The binder covers a mostly helical surface on a cytoplasmic protein from Pirellulaceae, formed by a stretch near the amino terminus and a helix farther along the chain. The binder is an antibody Fv, with VH and VL each numbered sequentially. Every structure and binding outcome here is computed, and none comes from an experiment.

Target: MIVPHMQLRPSTLRAIVLEFVTRDGTDHSIVETRVGQILAQLSAELVELDFDDASQSCNIVLKSHR

Starting Fv: VH: QVQLVQSGAEVKKPGSSVKVSCKASGGSFSNLGISWVRQAPGQGLEWMGGIISILGTINYAQKFQGRVTITADESTSTAYMELSSLRSEDTAVYYCARQESEWFAFDFWGQGTLVTVSS VL: DIQMTQSPSSLSASVGDRVTITCRASQSGSFFLNWYQQKPGKAPKLLIYAIEDLASGVPSRFSGSGSGTDFTLTISSLQPEDFATYYCQQFYKLKYTFGQGTKVEIK

Structure prediction before any mutation:
């Protein structure tokens, strides 16, 4: 399910992105850089938020180019 | 403590070009973006373009596309903005500003460079 | 490109007044909405980022709010040092747009 990231509060959006970046034990030294990259990619509409009901988690996926 | 120091004021003829420099000191230049913003006398702020360092892209406002070139030299921590085919309406103060990496707000600004275009 | 429209263009208020400035974006992308203060002859200064978060050293009388395309900067009790021009700014699709500015004059 696509989540419209522009309708989220900034703190909620950052929390979702931070959870995604750290989900696999990402090294703390690059976390802020990765969060910033994803936020910029969301602003650029290169990626979107996809909520997976089965895992109850939000993923960052490439937007389809048609 | 990050500081942005810009080159000095310039007086230019119509049709010429100007290149303004912006040197960062007291912090890291890498992975931080730089934008250029101008302000004509008595007018508002106008974004011209900038470098989004964490994505490695350079973007320009449509109004300036084709007239502005933004570059950076990481070895000297200096960004440049060159505006060509100058006209009298290009008379303005030109600011550089650092983009922070999370919400891309301009958290530090240069002192401004006055560029005057007159015959 | 996005358009940002501020209102009012200028206002006059007394010390202690509550002041509200509004900013409207032509497109939603607004969680990257920032506010700047500029005093005459000075570079702009970051005031609020991400709609509602105060920049370092900004007094608590300043607040930001809004969602969608409509945003507000509020000064709860205007002080003499708040005489300035205020700008909203949006970052969307890797480009920035400023509002036209709101000049606040102290009576």
């Amino acid at each position: 399910m696509i989540v419209p990231h522009m309708q989220l509060r900034p703190s909620t959006l950052r929390a979702i992105v931070l959870e995604f970046v750290t989900r696999d034990g990402t090294d703390h030294s690059i976390v802020e850089t990765r969060v910033g990259q994803i936020l910029a990619q969301l602003s650029a509409e290169l990626v979107e938020l996809d909520f997976d009901d089965a895992s109850q988690s939000c993923n960052i996926v490439l937007k389809s180019h048609r | 403590q990050v500081q942005l120091v810009q080159s000095g004021a310039e007086v230019k003829k119509p049709g010429s070009s100007v290149k303004v420099s912006c040197k960062a000191s007291g912090g890291s230049f890498s992975n931080l973006g730089i934008s250029w913003v101008r302000q004509a006398p008595g007018q508002g702020l106008e974004w011209m373009g900038g470098i989004i360092s964490i994505l490695g892209t350079i973007n320009y406002a449509q109004k300036f596309q084709g007239r502005v070139t933004i570059t950076a030299d990481e070895s000297t921590s200096t960004a440049y903005m060159e505006l060509s085919s100058l006209r009298s309406e290009d008379t303005a103060v030109y600011y550089c500003a650092r983009q922070e990496s999370e919400w891309f707000a301009f958290d530090f600004w240069g002192q401004g460079t006055l560029v005057t275009v007159s015959s | 490109d996005i358009q940002m429209t501020q209102s009012p263009s200028s206002l006059s208020a007394s010390v202690g007044d509550r002041v509200t400035i509004t900013c409207r974006a032509s497109q939603s992308g607004s969680f990257f909405l920032n506010w700047y203060q500029q005093k005459p002859g000075k570079a702009p200064k970051l005031l609020i980022y991400a709609i509602e978060d105060l920049a370092s050293g900004v007094p608590s009388r300043f607040s930001g709010s809004g969602s969608g395309t409509d945003f507000t900067l509020t000064i709860s009790s205007l002080q003499p040092e708040d005489f300035a021009t205020y700008y909203c700014q949006q970052f969307y699709k890797l480009k920035y747009t400023f509002g036209q500015g709101t000049k606040v004059e102290i009576k």

At the start, VH covers the target's Arg14 and the helix from Gly36 to Ala40. VL covers His5, Met6, Arg9, Leu13 and Ser43 to Glu45, and both chains touch Pro10 and Leu39. Each step edits the best design so far, called the parent. Residues labelled VH or VL belong to the binder, and their contact partners to the target.

## Step 1: VL 32 and 92

Changing VL phenylalanine 32 to tryptophan and VL tyrosine 92 to isoleucine gives a binder likely on par with the parent. In CDR-L1, the larger ring keeps Leu39 and Ser43 and also reaches Leu42. In CDR-L3, isoleucine gives up the tyrosine's hydrogen bond to Glu45 and only grazes Met6 and Ser43. Gain and loss may cancel, and the parent stays.

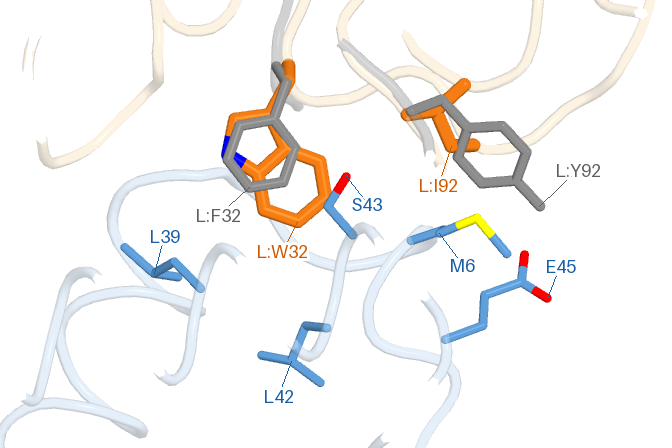
VL phenylalanine 32 to tryptophan and tyrosine 92 to isoleucine near Met6, Leu39, Leu42, Ser43 and Glu45, with old side chains gray, new ones orange and target residues blue. In every panel, a dashed line is a polar contact in that particular model; the discussion ignores those that don't recur across predictions.

## Step 2: VL 30 and 31

Think of VL serine 30 to arginine with VL phenylalanine 31 to tyrosine as a predicted downgrade to binding. In the parent's CDR-L1, the serine brushes Met6 and the phenylalanine lies against His5, Met6 and Leu13. The variant cannot be placed reliably on the target, so its contacts are unknown. Neither edit is kept.

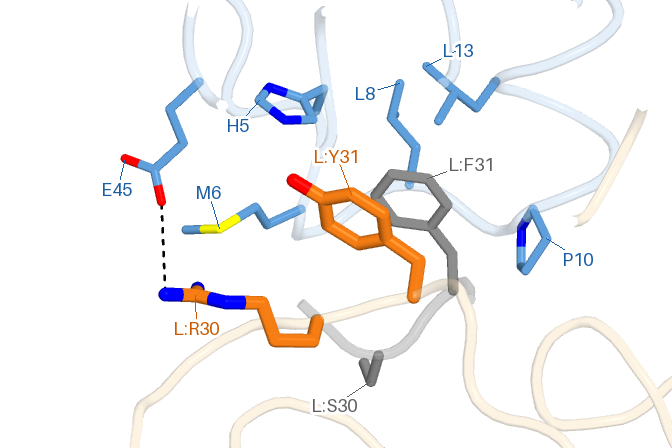
VL serine 30 to arginine and phenylalanine 31 to tyrosine near His5, Met6 and Leu13.

## Step 3: VL 31

According to the prediction, the VL phenylalanine 31 to asparagine variant binds better than the parent. The ring's contacts with His5 and Leu13 give way to hydrogen bonds with the backbone of Met6 and Leu8, and the asparagine rests against Met6 and Pro10. Exposed backbone here probably suits a small amide better than a nonpolar ring. Nearby, VL Phe91 gains a backbone hydrogen bond to Ser43 while VL Lys93 loses one. This variant becomes the parent.

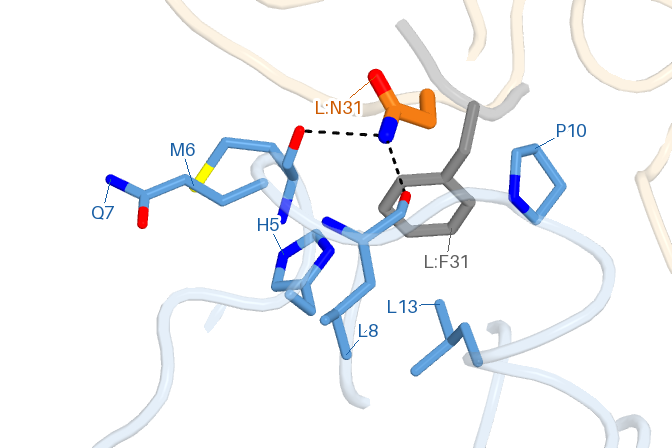
VL phenylalanine 31 to asparagine near His5, Met6, Leu8, Pro10 and Leu13.

## Step 4: VH 52 and VL 32

Versus the parent, VH isoleucine 52 to threonine with VL phenylalanine 32 to tyrosine is predicted to bind better. In CDR-H2, the threonine just reaches Ala40, where isoleucine had no lasting contact. The VL ring leaves Leu39 and Ser43 for Pro10, a plausible fit because aromatic rings pair well with proline.

Around them, VH Phe104 takes over Leu39 from VH Trp103, which gains Ser11. VL Asn31 shifts a hydrogen bond from the backbone of Met6 to that of Gln7, and VH Ile54 loses its backbone bond to Gln37. This step cannot divide the credit, and both edits are carried forward.

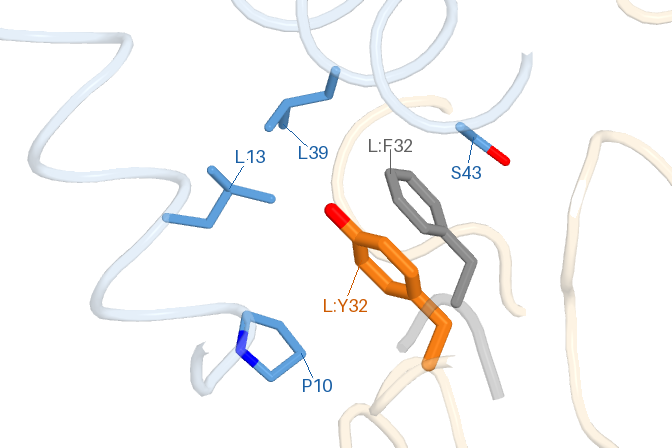
VL phenylalanine 32 to tyrosine near Pro10, Leu13, Leu39 and Ser43.

## Step 5: VH 104 and VL 92

One would expect the variant with VH phenylalanine 104 to tyrosine and VL tyrosine 92 to serine to bind far more weakly than the parent. The old rings cover Leu39 and Ala40 from CDR-H3 and Met6 from CDR-L3. No dependable complex emerges for the variant. A hydroxyl may suit the nonpolar helix face poorly, or serine may leave Met6 uncovered. The parent stays.

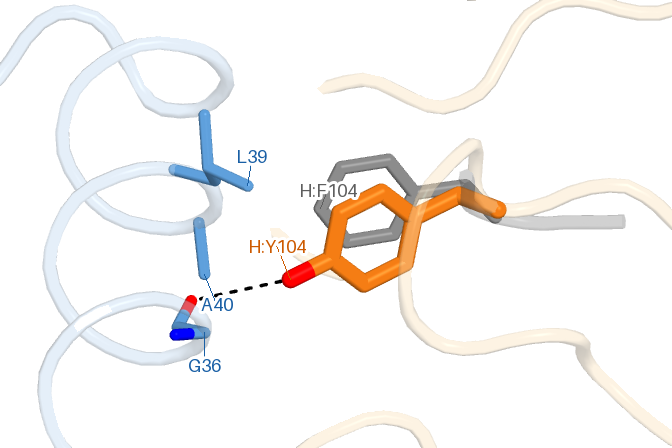
VH phenylalanine 104 to tyrosine near Gly36, Leu39 and Ala40.

## Step 6: VH 54 and VL 92

By the model's reckoning, the variant with VH isoleucine 54 to valine and VL tyrosine 92 to isoleucine is about as good a binder as the parent. Valine keeps Gly36 and Gln37, isoleucine keeps Met6, and VL Leu94 adds Ala40. Smaller nonpolar side chains apparently suffice at both sites, but with no clear gain the parent stays.

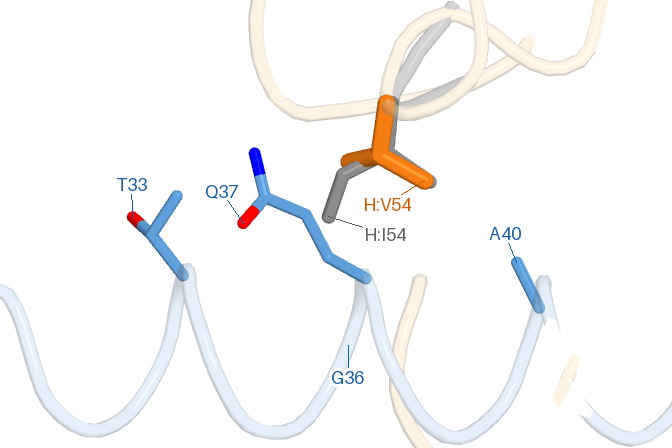
VH isoleucine 54 to valine near Gly36 and Gln37.

## Step 7: VH 54 and VL 31

Changing VH isoleucine 54 to tyrosine and VL asparagine 31 to phenylalanine likely makes a poorer binder than the parent. The tyrosine adds Thr33 to Gly36 and Gln37. The phenylalanine spreads from Gln7 to Pro10 but cannot form the asparagine's hydrogen bonds. VL Glu52 also loses its salt bridge to Arg9, and VL Leu94 its backbone bond to Ser43. Wider contact seems not to repay these polar losses, and both edits are dropped.

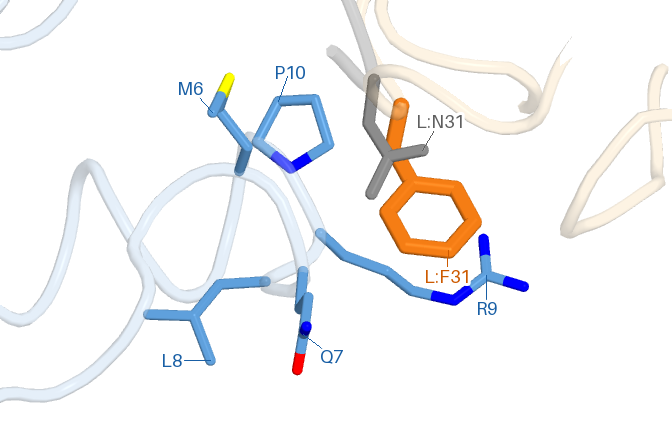
VL asparagine 31 to phenylalanine near Gln7, Leu8, Arg9 and Pro10.

## Step 8: VH 102 and VL 31

Think of VH glutamate 102 to leucine with VL asparagine 31 to leucine as a large predicted downgrade. In CDR-H3, leucine touches Glu32 and Val35 and removes a like charge near Glu32, but forfeits the salt bridge to Arg14. The VL leucine touches His5, Met6 and Pro10 without bonding to the backbone, and VL Tyr32 slips off Pro10. Either lost polar anchor could explain the drop, which a new hydrogen bond from VH Asn31 to Thr33 does not offset. The parent stays.

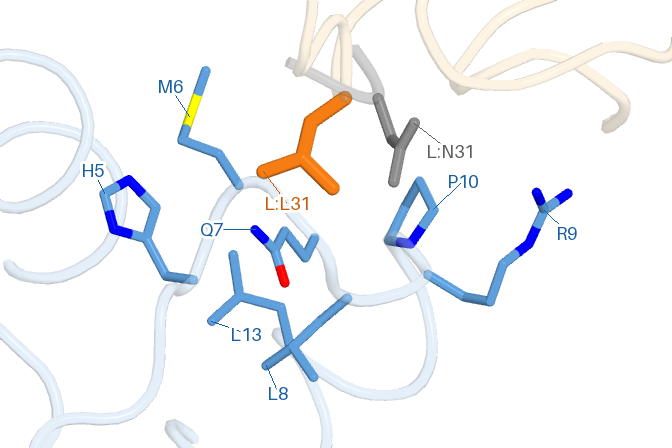
VL asparagine 31 to leucine near His5, Met6, Gln7, Leu8 and Pro10.

## Step 9: VH 54 and VL 32

According to the prediction, the variant with VH isoleucine 54 to valine and VL tyrosine 32 to phenylalanine binds far worse than the parent. Valine holds Gly36 and Gln37 and adds a backbone hydrogen bond to Gln37. The phenylalanine leaves Pro10 and only skims Leu13. Because valine was tolerated in step 6, suspicion falls on the VL edit. Neither is kept.

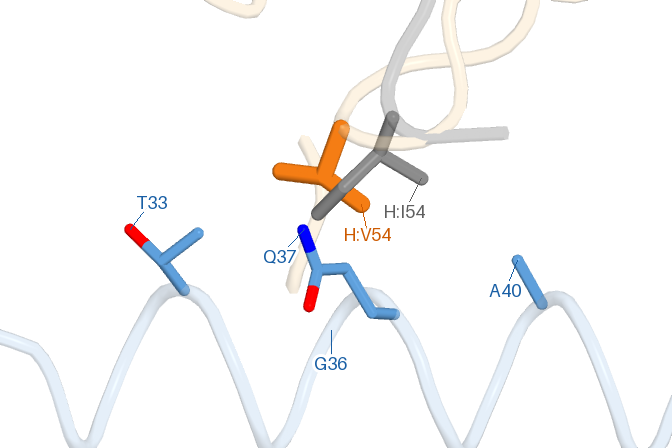
VH isoleucine 54 to valine near Thr33, Gly36, Gln37 and Ala40.

## Step 10: VL 30 and 32

Versus the parent, VL serine 30 to methionine with VL tyrosine 32 to valine is predicted to bind far worse. The serine makes only glancing contact with Met6, while the tyrosine rests on Pro10. The model finds no convincing arrangement for the variant. Valine may be too short to replace the ring, though methionine could contribute to the loss. The parent stays.

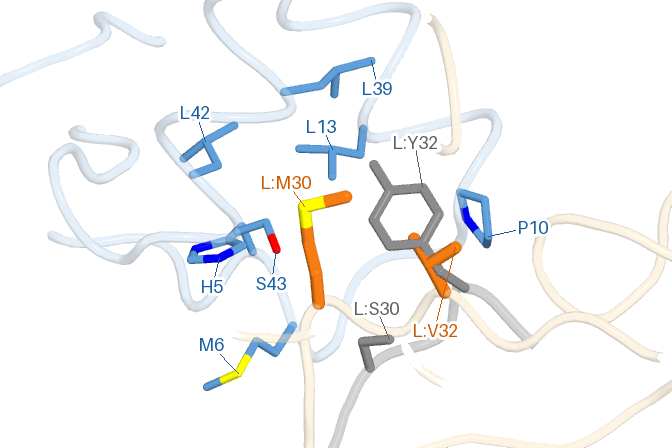
VL serine 30 to methionine and tyrosine 32 to valine near Met6, Pro10 and Leu13.

## Step 11: VL 94

One would expect the VL leucine 94 to arginine variant to bind far more weakly than the parent. This CDR-L3 leucine sits against Ala44, with a backbone hydrogen bond to Ser43. The variant's position on the target is uncertain, but a long, charged side chain plausibly fits badly against a small nonpolar one. Leucine stays.

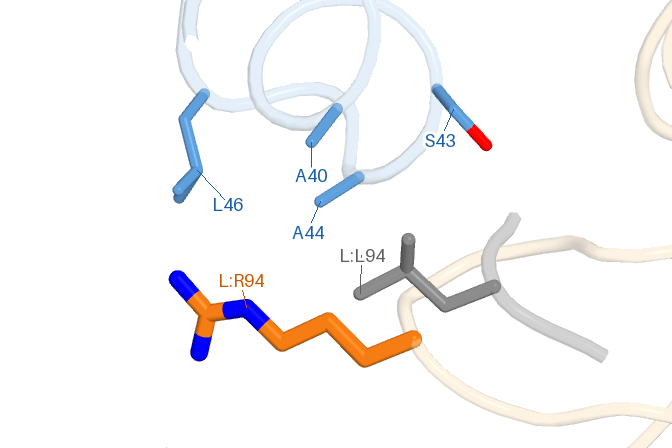
VL leucine 94 to arginine near Ala40, Ser43, Ala44 and Leu46.

## Step 12: VH 54 and VL 32

By the model's reckoning, the variant with VH isoleucine 54 to aspartate and VL tyrosine 32 to threonine is a much weaker binder than the parent. One edit puts a charge where isoleucine meets Gly36 and Gln37, and the other removes the ring from Pro10. Without a trustworthy complex, either remains a possible cause. Both are dropped.

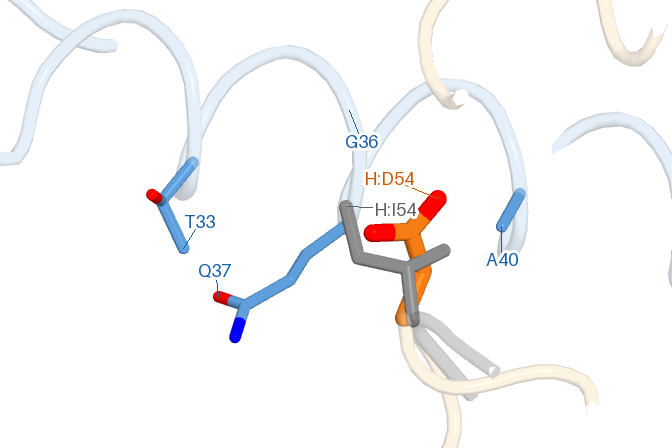
VH isoleucine 54 to aspartate near Thr33, Gly36 and Gln37.

## Step 13: VL 31 and 92

Changing VL asparagine 31 to aspartate and VL tyrosine 92 to valine likely makes a far poorer binder than the parent. The model cannot settle on a placement. Aspartate has asparagine's shape but lacks its side-chain hydrogen bond donor, which may matter at the backbone of Gln7 and Leu8. Valine may also cover Met6 less well than tyrosine. The parent stays.

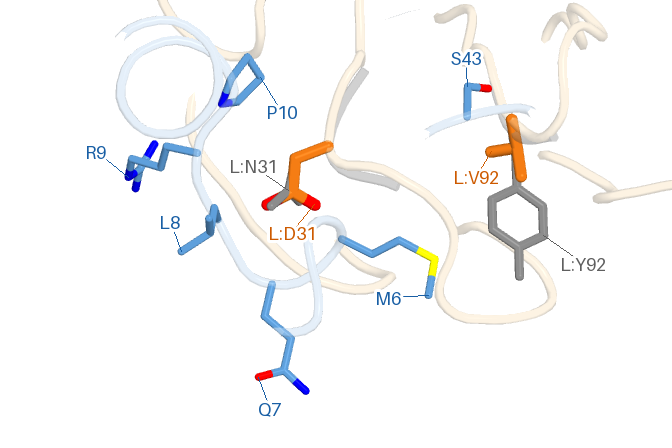
VL asparagine 31 to aspartate and tyrosine 92 to valine near Met6, Gln7, Leu8 and Pro10.

## Step 14: VL 94

Think of VL leucine 94 to tryptophan as a large predicted downgrade. No reliable complex shows what replaces the contacts with Ser43 and Ala44. Since uncharged tryptophan fares as poorly as arginine, limited room at this end of the helix is a reasonable inference. Leucine stays.

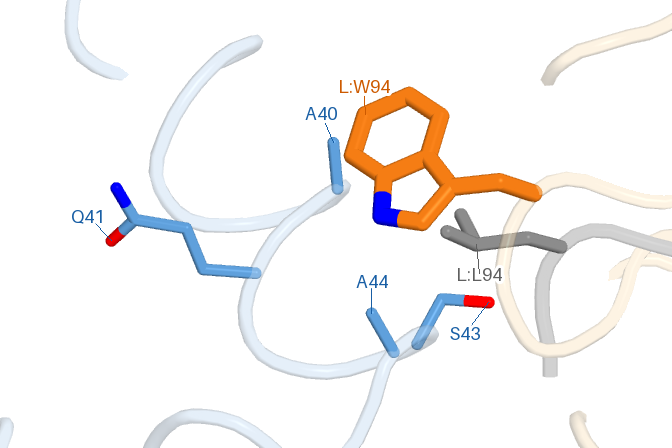
VL leucine 94 to tryptophan near Ala40, Gln41, Ser43 and Ala44.

## Step 15: VH 55 and VL 32

According to the prediction, the variant with VH leucine 55 to tyrosine and VL tyrosine 32 to phenylalanine binds far worse than the parent. The CDR-H2 leucine lies against Ala40 and the VL tyrosine against Pro10, but the variant's contacts cannot be established. The VL edit also appeared in step 9, so this loss says little about VH 55. Neither edit is kept.

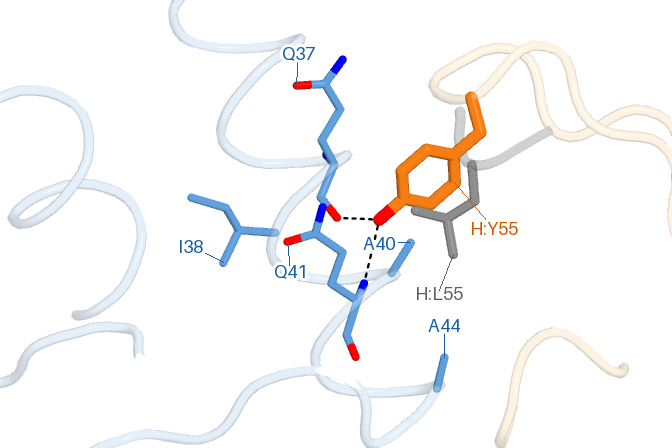
VH leucine 55 to tyrosine near Gln37, Ala40 and Gln41.

## Step 16: VL 32

Versus the parent, VL tyrosine 32 to phenylalanine alone is predicted to bind far worse. The ring still meets Pro10 and adds Leu13, and VL Lys93 gains a backbone hydrogen bond with Ser43, so the contacts do not explain the loss. Yet only the hydroxyl has been removed, which shows that it matters in this parent. This edit could account for steps 9 and 15, and the result points to tyrosine as a source of the gain in step 4. Tyrosine stays.

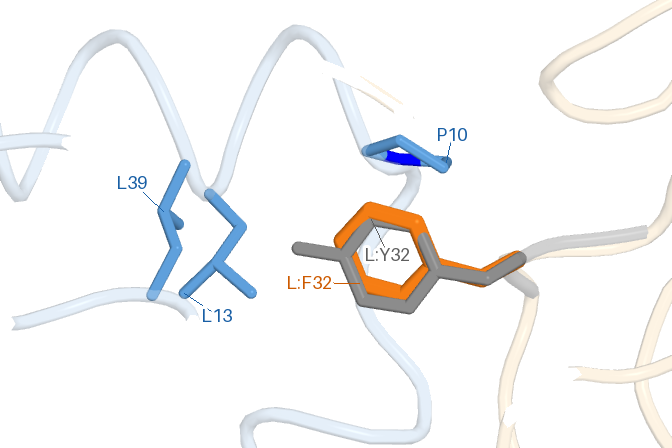
VL tyrosine 32 to phenylalanine near Pro10, Leu13 and Leu39.

## Step 17: VH 55 and VL 52

One would expect the variant with VH leucine 55 to phenylalanine and VL glutamate 52 to methionine to bind far more weakly than the parent. Its placement is unresolved. Methionine cannot reproduce the CDR-L2 salt bridge to Arg9, and a ring may crowd Ala40 where leucine fits. The two effects cannot be separated, and the parent stays.

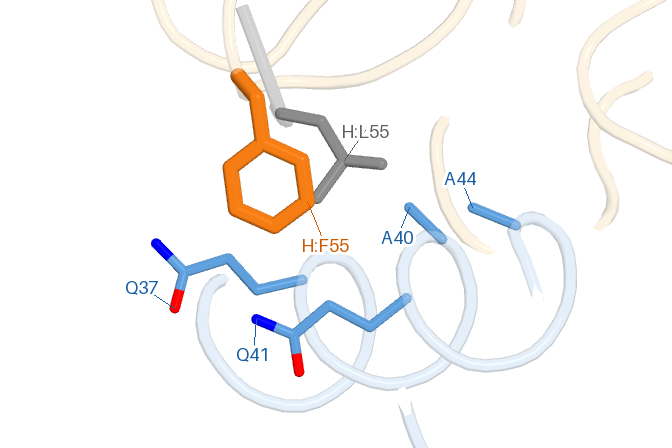
VH leucine 55 to phenylalanine near Gln37, Ala40, Gln41 and Ala44.

## Step 18: VH 54 and VL 51

By the model's reckoning, the variant with VH isoleucine 54 to asparagine and VL isoleucine 51 to leucine is a stronger binder than the parent. Asparagine keeps Gly36 and Gln37. In CDR-L2, leucine only brushes Arg9 and Pro10, whereas isoleucine pressed against Arg9. Backbone hydrogen bonds from VL Gly66 to Arg9 and from VL Leu94 to Ser43 disappear, though Leu94 now nestles against Ser43. These contacts offer no clear reason for the gain, and neither edit can be credited alone. Both are kept.

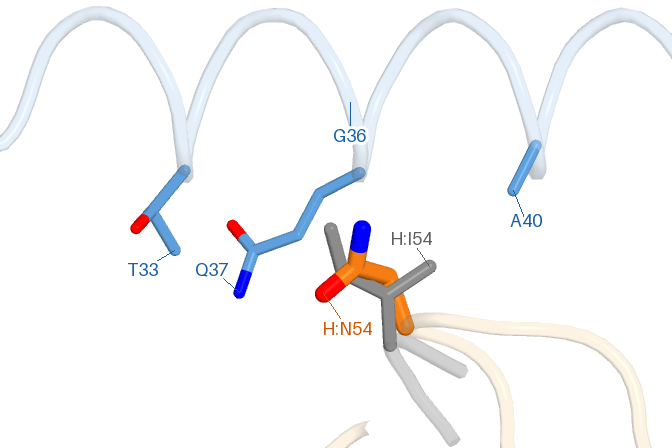
VH isoleucine 54 to asparagine near Thr33, Gly36, Gln37 and Ala40.

## The resulting design

The step 18 variant is the best overall, with a confidently modelled interface and far better predicted binding than the start. It carries VH Thr52 and Asn54 and VL Asn31, Tyr32 and Leu51.

Final Fv: VH: QVQLVQSGAEVKKPGSSVKVSCKASGGSFSNLGISWVRQAPGQGLEWMGGITSNLGTINYAQKFQGRVTITADESTSTAYMELSSLRSEDTAVYYCARQESEWFAFDFWGQGTLVTVSS VL: DIQMTQSPSSLSASVGDRVTITCRASQSGSNYLNWYQQKPGKAPKLLIYALEDLASGVPSRFSGSGSGTDFTLTISSLQPEDFATYYCQQFYKLKYTFGQGTKVEIK

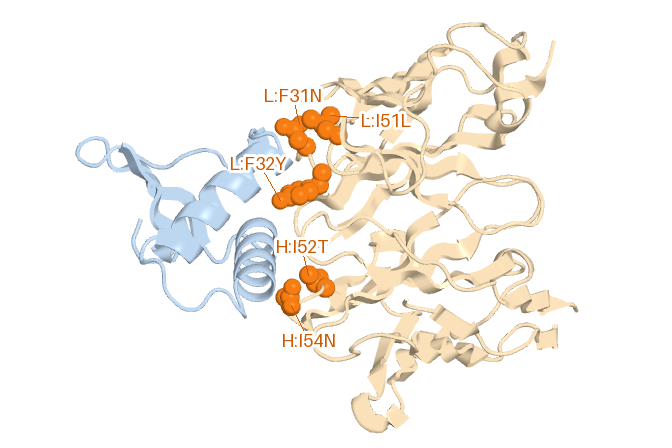
The whole final complex, with the target pale blue, the binder pale orange and the side chains that differ from the start as orange spheres.

## What the target wants

The predictions most clearly favor asparagine at VL 31, bonding to the backbone of Gln7 and Leu8, tyrosine at VL 32 against Pro10, and leucine at VL 94 against Ser43 and Ala44. They argue against phenylalanine at VL 31 or 32 and against bulky side chains at VL 94.

The best design also retains salt bridges from VH Glu102 to Arg14 and from VL Glu52 to Arg9. VH Trp103 covers Pro10, Ser11 and Arg14, while VH Phe104 and Leu55 supply nonpolar contact around Leu39 and Ala40. Replacing either glutamate, Phe104 or Leu55 accompanied large predicted losses, although always in paired edits. There is more latitude at VH 54, which accepts isoleucine, valine or asparagine, and at VL 92, where isoleucine can stand in for tyrosine. Overall, the predictions favor keeping these polar anchors and close-fitting side chains over adding bulk for more contact.